Our target is the small ribosomal subunit protein bS20: MANHKSALKRIRSNETKRLRNRYQHKTTRNAIKKLRDADKKEAEGMLPSVISMVDKLAKKNIIHDNKAANLKSQLTKHVAAL

Our starting binder is an antibody Fv, with a heavy and a light chain: VH: QVQLQESGPGLVKPSETLSLTCTVSGFSVSDYNLHWVRQAPGKGLEWLGVIKSDGRTYYNTPFTSRLTISVDTSKNQFSLKLSSVTAADTAVYYCARSKSTYFDHWGQGTLVTVSS VL: EIVLTQSPDFQSVTPKEKVTITCRASQSVDRNLHWYQQKPDQSPKLLIKHVDDLESGIPSRFSGSGSGTDFTLTINSLEAEDAATYYCQQHDSKPWTFGQGTKLEIK

Backbone model:
């Protein structure tokens, strides 16, 4: 009885977490796209926020740490070259 | 809407200076990076250089001694001067703009022939 | 200077077929690679920016993929109006360079 109710609660909690993680991943990808299309001044202003969003994805294991590090390096170099 | 239009002489003699102007509408020359790209007949695209929105210029290596790109904000125009031309400089010349790293709008191009 | 080598130089294609064009960079360009279409007697037109970001107004049959040094433009079910020359362009390192072009013709 308790095991059945506990299992159902865990299933609902896992579904909520999965949807939130997907939303955050999509939101971060959209922010990266916007950063890549921006001019120098705008991109410099956005960079810290986008770096933070990438770090949060890695912290939540939505993306691998190596992917996050590579992405941050790419975005930093991109903005510096504008 | 956004438009770029090249203008200038279609025929230039060897050793003289090729001079082109790009007139733009629908945006300010001060808000974008402004490029010149050329295409020799039957050949591919060759990037010549840029004047950035902050006024800095960068020129492709073969052209560093011969190329000048400048902007006239009062006329909303930017220009190309290429000195000491030879037949190898015969091409269609395009002006183009970028805000980031890609060319989102191009002029229609103007053929410049270098011949005696 | 980063050299972009496209393959093939030329391809004769049948409508409705899938067409793949490759662009190989002599060193990594990360995601600073863009694709342009040039029809005869016209200026180039931006198709895809940053490897896989389709420009507004471009049909969804066009797509891009790759990273680093190896990139692909795909036309899924070719149409007659897609007969053109296609160029890749990098903006990772000065000077900005283009591939030599890939000309597609309709059989």
């Amino acid at each position: 009885m308790a095991n059945h109710k506990s299992a159902l609660k865990r299933i609902r909690s896992n579904e909520t977490k999965r949807l939130r993680n997907r939303y955050q991943h999509k939101t971060t990808r959209n922010a990266i796209k916007k950063l890549r299309d921006a001019d120098k001044k705008e991109a410099e202003g956005m960079l810290p926020s986008v770096i933070s969003m990438v770090d949060k994805l890695a912290k939540k294991n939505i993306i691998h740490d190596n992917k996050a590090a590579n992405l941050k390096s790419q975005l930093t170099k991109h903005v510096a070259a504008l | 809407q956004v438009q770029l239009q090249e203008s200038g002489p279609g025929l230039v003699k060897p050793s003289e200076t090729l001079s082109l102007t790009c007139t733009v509408s629908g945006f300010s020359v001060s808000d974008y990076n402004l490029h010149w790209v050329r295409q020799a007949p039957g050949k591919g695209l060759e990037w010549l250089g840029v004047i950035k929105s902050d006024g800095r210029t960068y020129y492709n290596t073969p052209f560093t001694s011969r190329l000048t790109i400048s902007v006239d904000t009062s006329k909303n125009q930017f220009s190309l001067k290429l000195s000491s031309v030879t037949a190898a400089d015969t091409a269609v010349y395009y002006c183009a703009r970028s805000k980031s790293t890609y060319f989102d709008h191009w002029g229609q191009g103007t053929l410049v022939t270098v011949s005696s | 200077e980063i050299v972009l080598t496209q393959s093939p130089d030329f391809q004769s294609v049948t409508p409705k077929e899938k067409v793949t064009i490759t662009c190989r960079a002599s060193q990594s360009v990360d995601r600073n690679l863009h694709w342009y279409q040039q029809k005869p007697d016209q200026s180039p037109k931006l198709l895809i920016k940053h490897v896989d970001d389709l420009e507004s107004g471009i049909p969804s049959r066009f797509s891009g993929s790759g990273s680093g040094t190896d990139f692909t433009l795909t036309i899924n079910s070719l149409e007659a109006e897609d007969a053109a020359t296609y160029y890749c362009q990098q903006h990772d390192s000065k000077p900005w360079t283009f591939g030599q072009g890939t000309k597609l013709e309709i059989k």

The site centres on the target's helical residues Arg36 and Asp37. Heavy Ser100 and light His50 hydrogen-bond to the backbone of Arg36, while Asp37 takes a hydrogen bond from heavy Tyr102 and a salt bridge from light Lys49. Binder residues are marked heavy or light, and numbering is sequential along each chain. All structures and outcomes here are model predictions, not experimental results. We compare each trial with the baseline, the best design so far.

We begin with heavy R56D/K99Y, and there is reason to expect that it makes binding far weaker. Heavy Arg56 has no lasting contact, and heavy Lys99 rests against target Asp39. The variant cannot be placed reliably. Losing two positive charges and adding a negative one may suit this acidic patch poorly, but this trial cannot divide the blame.

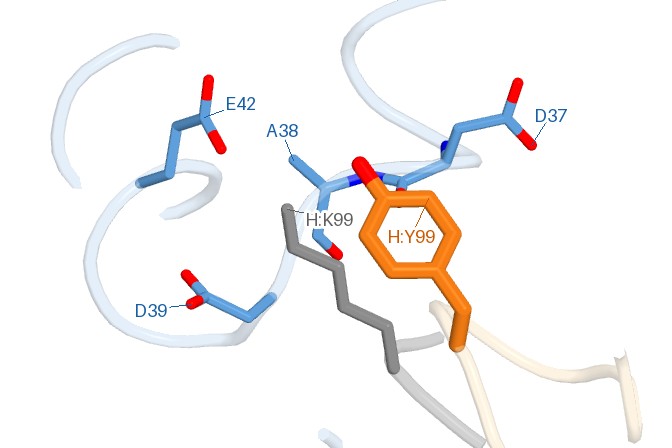
Heavy K99Y laid onto the earlier design's pose, with the old side chain gray, the new one orange, and target Asp37, Ala38, Asp39 and Glu42 blue. Only one of the repeated predictions is pictured each time, with dashes for its possible hydrogen bonds; the text goes by what most predictions agree on, which may be fewer bonds.

For light N32Y, the model predicts impaired binding. Light Asn32, in CDR-L1, only grazes target His78. With the larger tyrosine there is no dependable pose, so contacts cannot tell us why.

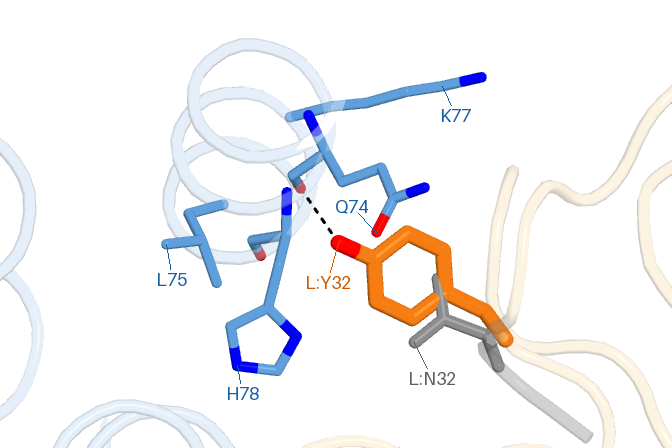
Light N32Y, with target Gln74, Leu75, Lys77 and His78.

Looking at light N32Y/K94H, the predicted verdict is favorable. Light Tyr32 now lies against target Arg36, Gln74 and His78, hydrogen-bonding to the last two. Heavy Lys99 gains a salt bridge to target Asp37, and heavy Lys52 a hydrogen bond to the backbone of target Ala81. Notice that light K94H is all that separates this from the previous trial, yet neither residue there holds a contact, so its help is presumably indirect. Both substitutions enter the baseline.

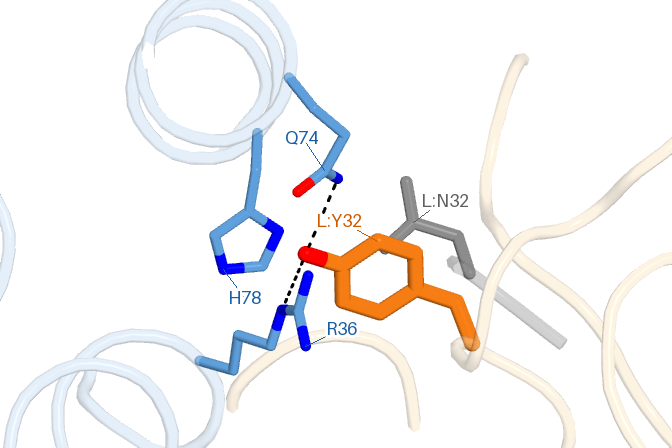
Light N32Y, with target Arg36, Gln74 and His78.

The light E55V variant's affinity is estimated to be higher than the baseline's. This removes a negative charge from CDR-L2, but neither side chain steadily touches the target, leaving the gain unexplained. We carry it forward.

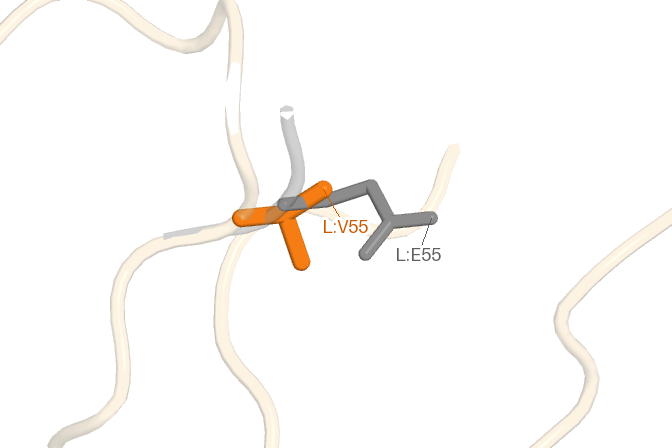
Light E55V, with no target residue near enough to draw.

The light H50R variant probably binds much less strongly, according to the model. Like the histidine, the arginine sits against target Arg36 and Asp37, and it even adds a salt bridge to Asp37. But heavy Tyr102 loses its packing on that aspartate, suggesting that the longer side chain disrupts a close fit. We keep the histidine.

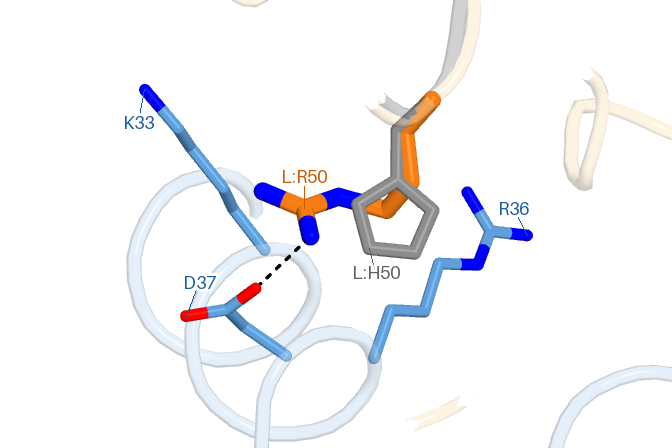
Light H50R, with target Lys33, Arg36 and Asp37.

We can expect light D92E to make binding neither stronger nor weaker. The aspartate, in CDR-L3, just brushes target Gln74, and the glutamate keeps the charge without settling on a partner. Little seems to be at stake, and the baseline stands.

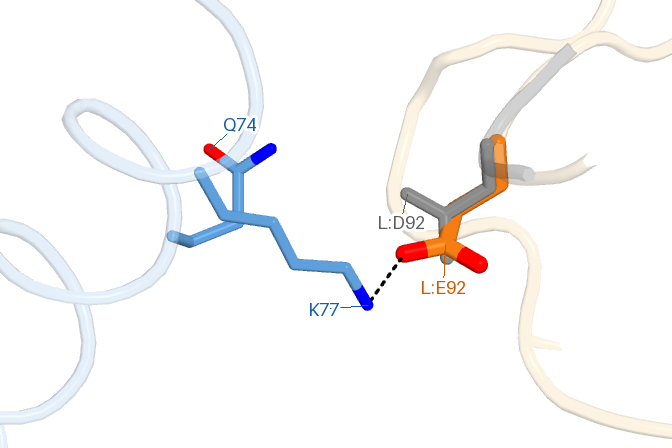
Light D92E, with target Gln74 and Lys77.

For heavy N33V, the model's output is impaired binding. This CDR-H1 asparagine lightly touches target Leu82, while the branched, nonpolar valine makes no steady contact. So small a difference hardly explains the result. The asparagine stays.

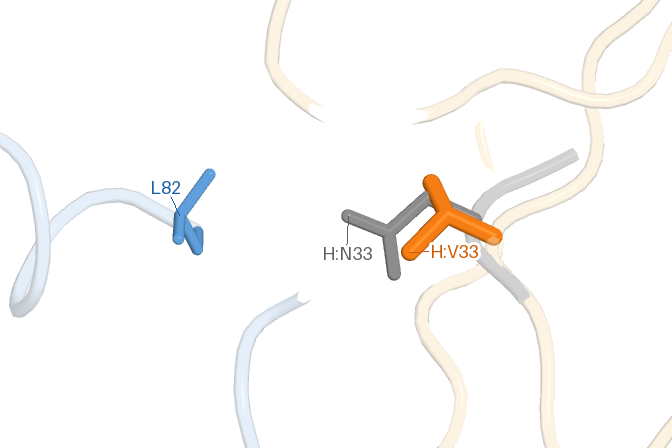
Heavy N33V, with target Leu82.

Looking at heavy Y102W/light Y32H, the computed verdict is neutral. Tryptophan keeps the packing on target Asp37 but loses the hydrogen bond. Histidine trades the tyrosine's contacts with target Arg36, Gln74 and His78 for a hydrogen bond to the Gln74 backbone. Salt bridges from heavy Lys99 and light Asp30 also go. Perhaps in compensation, heavy Lys99 moves against target Asp39, and heavy Arg56 reaches target Lys40 and the Leu82 backbone. Neither substitution is kept.

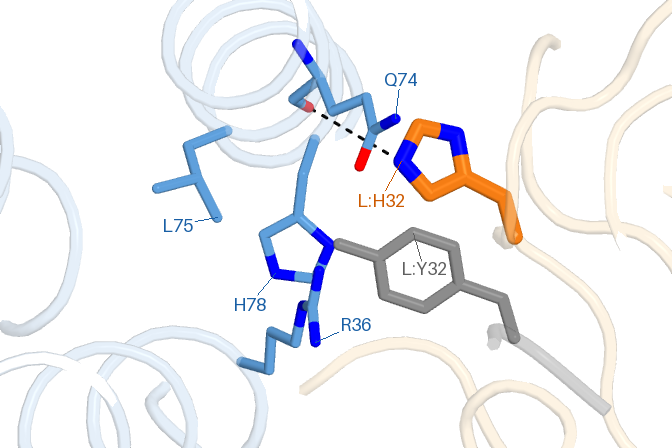
Light Y32H, with target Arg36, Gln74, Leu75 and His78.

With heavy D104T/light D30S, affinity is estimated to be higher than the baseline's. Heavy position 104 has no stable contact before or after. Light Ser30 stays against target Gln74 but gives up the aspartate's salt bridge to target Arg36, while heavy Ser100 gains a backbone hydrogen bond to target Asp39. Shedding negative charge may help near the target's aspartates, though we cannot credit either substitution alone. Both go forward.

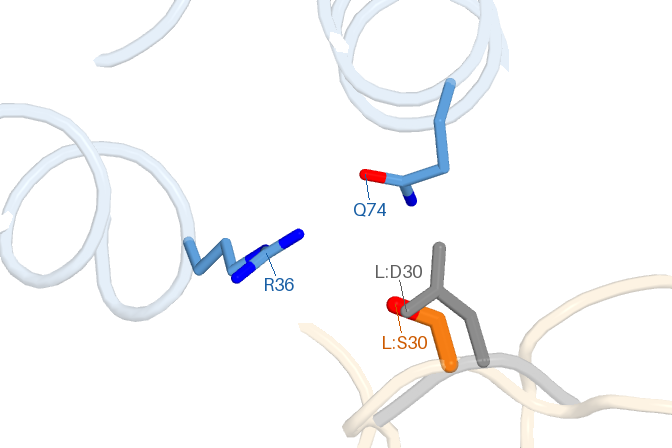
Light D30S, with target Arg36 and Gln74.

The heavy S100D variant is predicted to bind far less strongly. This CDR-H3 serine hydrogen-bonds to the target's Arg36 backbone, nestles against Asp37 and makes that backbone bond to Asp39. Aspartate yields no reliable pose, plausibly because it brings extra bulk and a negative charge beside two acidic residues. We keep the serine.

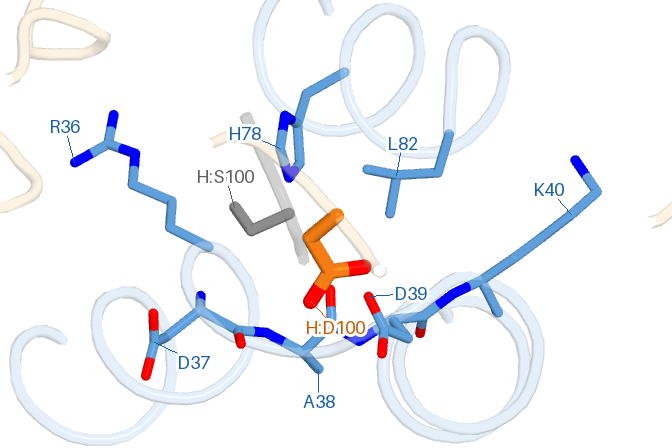
Heavy S100D laid onto the earlier design's pose, with target Arg36 through Lys40, His78 and Leu82.

There is reason to expect that heavy Y102R makes binding much weaker. The tyrosine packs against target Asp37 and hydrogen-bonds to it. Arginine packs there too, bonds to its backbone and forms a salt bridge. But heavy Lys99 loses its hold on Asp37, light Asp53 ends up near that like charge, and light Tyr32 exchanges a hydrogen bond to target Arg36 for one to the Gln74 backbone. Again, a new salt bridge seems to come at its neighbours' expense, and the baseline stands.

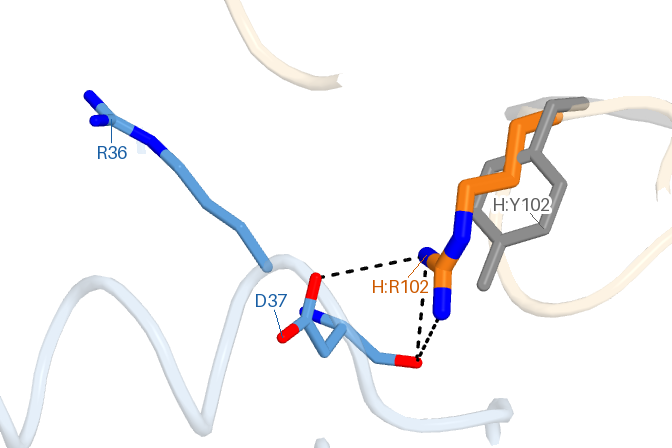
Heavy Y102R, with target Arg36 and Asp37.

For heavy S100I/light H50I, the model predicts severely impaired binding. Both original residues touch target Asp37, and the variant has no trustworthy pose. Branched, greasy side chains may fit poorly in this polar spot, though we cannot separate their effects. We take neither.

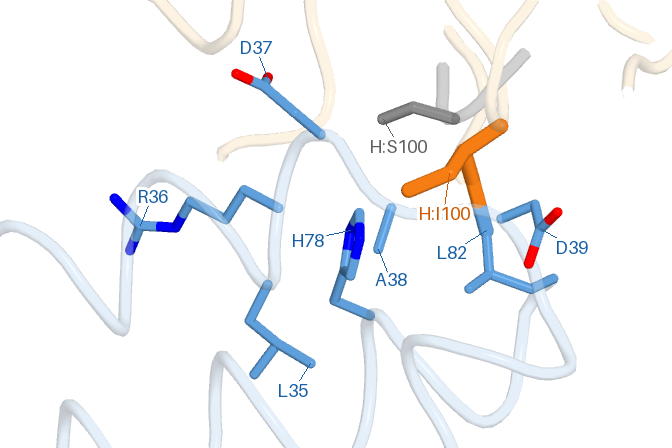
Heavy S100I, with target Leu35 through Asp39, His78 and Leu82.

Turning to light S30G/Y32D, the predicted verdict is unfavorable. Glycine loses the serine's contact with target Gln74. Aspartate only skims target Arg36 and His78, where the tyrosine both packs and hydrogen-bonds. The smaller pair probably covers too little of this surface, so the baseline is unchanged.

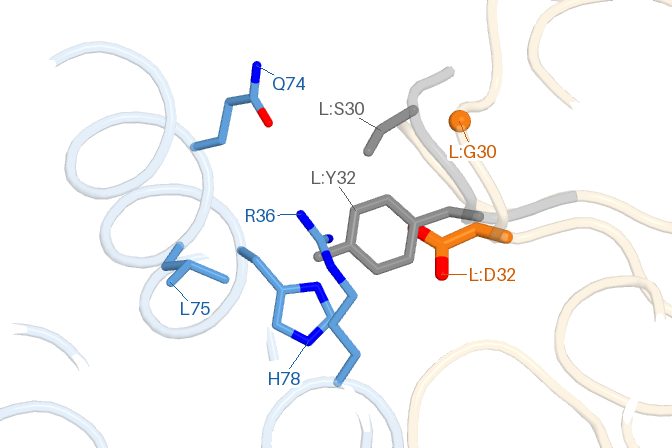
Light S30G/Y32D, with target Arg36, Gln74, Leu75 and His78.

The affinity of heavy S100D/light S30T is estimated to be far below the baseline's. The heavy serine engages target Arg36, Asp37 and Asp39, and the light one target Gln74, but their replacements cannot be located with confidence. Heavy S100D does comparable harm alone, so we learn little about the threonine. Both are set aside.

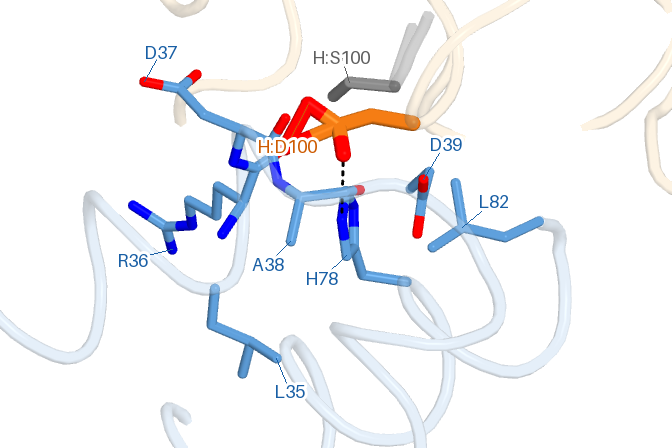
Heavy S100D, with target Leu35 through Asp39, His78 and Leu82.

The light P95R variant probably binds more strongly, by the model's account. Neither proline nor arginine holds onto the target. However, light His91 and His94 now pack against target Ala81, and His94 hydrogen-bonds to its backbone. Replacing the rigid proline may let CDR-L3 settle against that helix. This becomes the baseline.

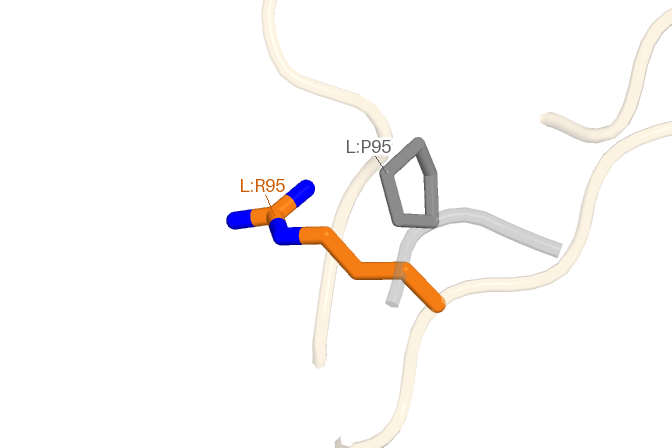
Light P95R, with no target residue near enough to draw.

Heavy K99Y, now on its own, is expected to make binding far weaker. The lysine's packing and salt bridge with target Asp37 give way to a ring lying on the target's loop residues Ala38 and Asp39. Heavy Ser100 gains a hydrogen bond to the Ala38 backbone, but light His50 loses its packing on target Arg36, and light Asp53 sits close to Asp37. The new contacts apparently cannot repay the lost charge pairing, and the lysine stays.

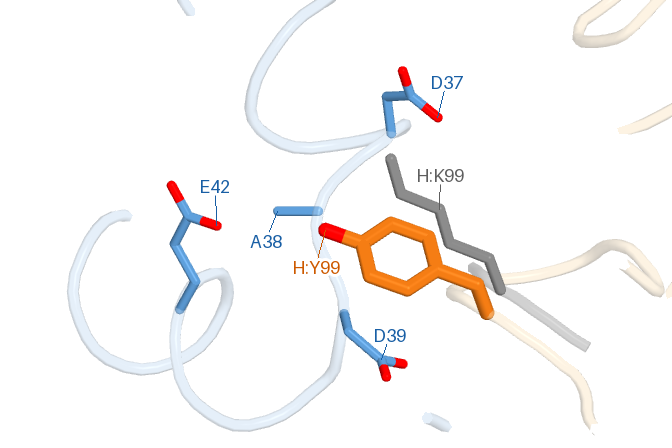
Heavy K99Y, with target Asp37, Ala38, Asp39 and Glu42.

The best design overall, predicted to bind far better than the start, carries heavy D104T and light D30S/N32Y/E55V/K94H/P95R: VH: QVQLQESGPGLVKPSETLSLTCTVSGFSVSDYNLHWVRQAPGKGLEWLGVIKSDGRTYYNTPFTSRLTISVDTSKNQFSLKLSSVTAADTAVYYCARSKSTYFTHWGQGTLVTVSS VL: EIVLTQSPDFQSVTPKEKVTITCRASQSVSRYLHWYQQKPDQSPKLLIKHVDDLVSGIPSRFSGSGSGTDFTLTINSLEAEDAATYYCQQHDSHRWTFGQGTKLEIK

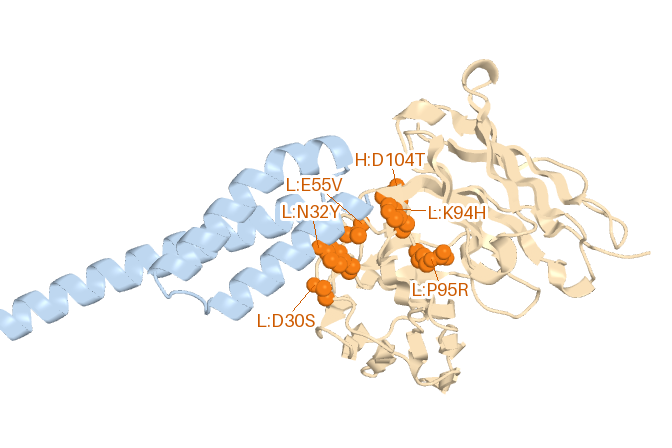
The whole final complex, with the target pale blue, the binder pale orange, and side chains that differ from the start as orange spheres.

So what does this target want? The predictions favor a close polar fit around its Arg36 and Asp37. That means a small, neutral serine at heavy 100, lysines at heavy 99 and light 49 to pair with Asp37, histidine at light 50, and an aromatic ring at heavy 102. Tyrosine serves there, and tryptophan is tolerated in the one pairing tried.

Along the target's C-terminal helix, they favor light Ser30 against Gln74 and light Tyr32 spanning His78 and Arg36, with the caution that the tyrosine appears beneficial only in the company of light His94. Light His91 and His94 cover target Ala81, while heavy Lys52 bonds to the backbone of target Ala81 and Leu82. Away from direct contact, they prefer valine at light 55 and arginine at light 95.

They argue against aspartate at heavy 100, tyrosine at heavy 99, valine at heavy 33, paired isoleucines at heavy 100 and light 50, and shrinking light 30 and 32 together. They also discourage crowding target Asp37 with arginines, whose new salt bridges appear to be worth less than the contacts they disturb.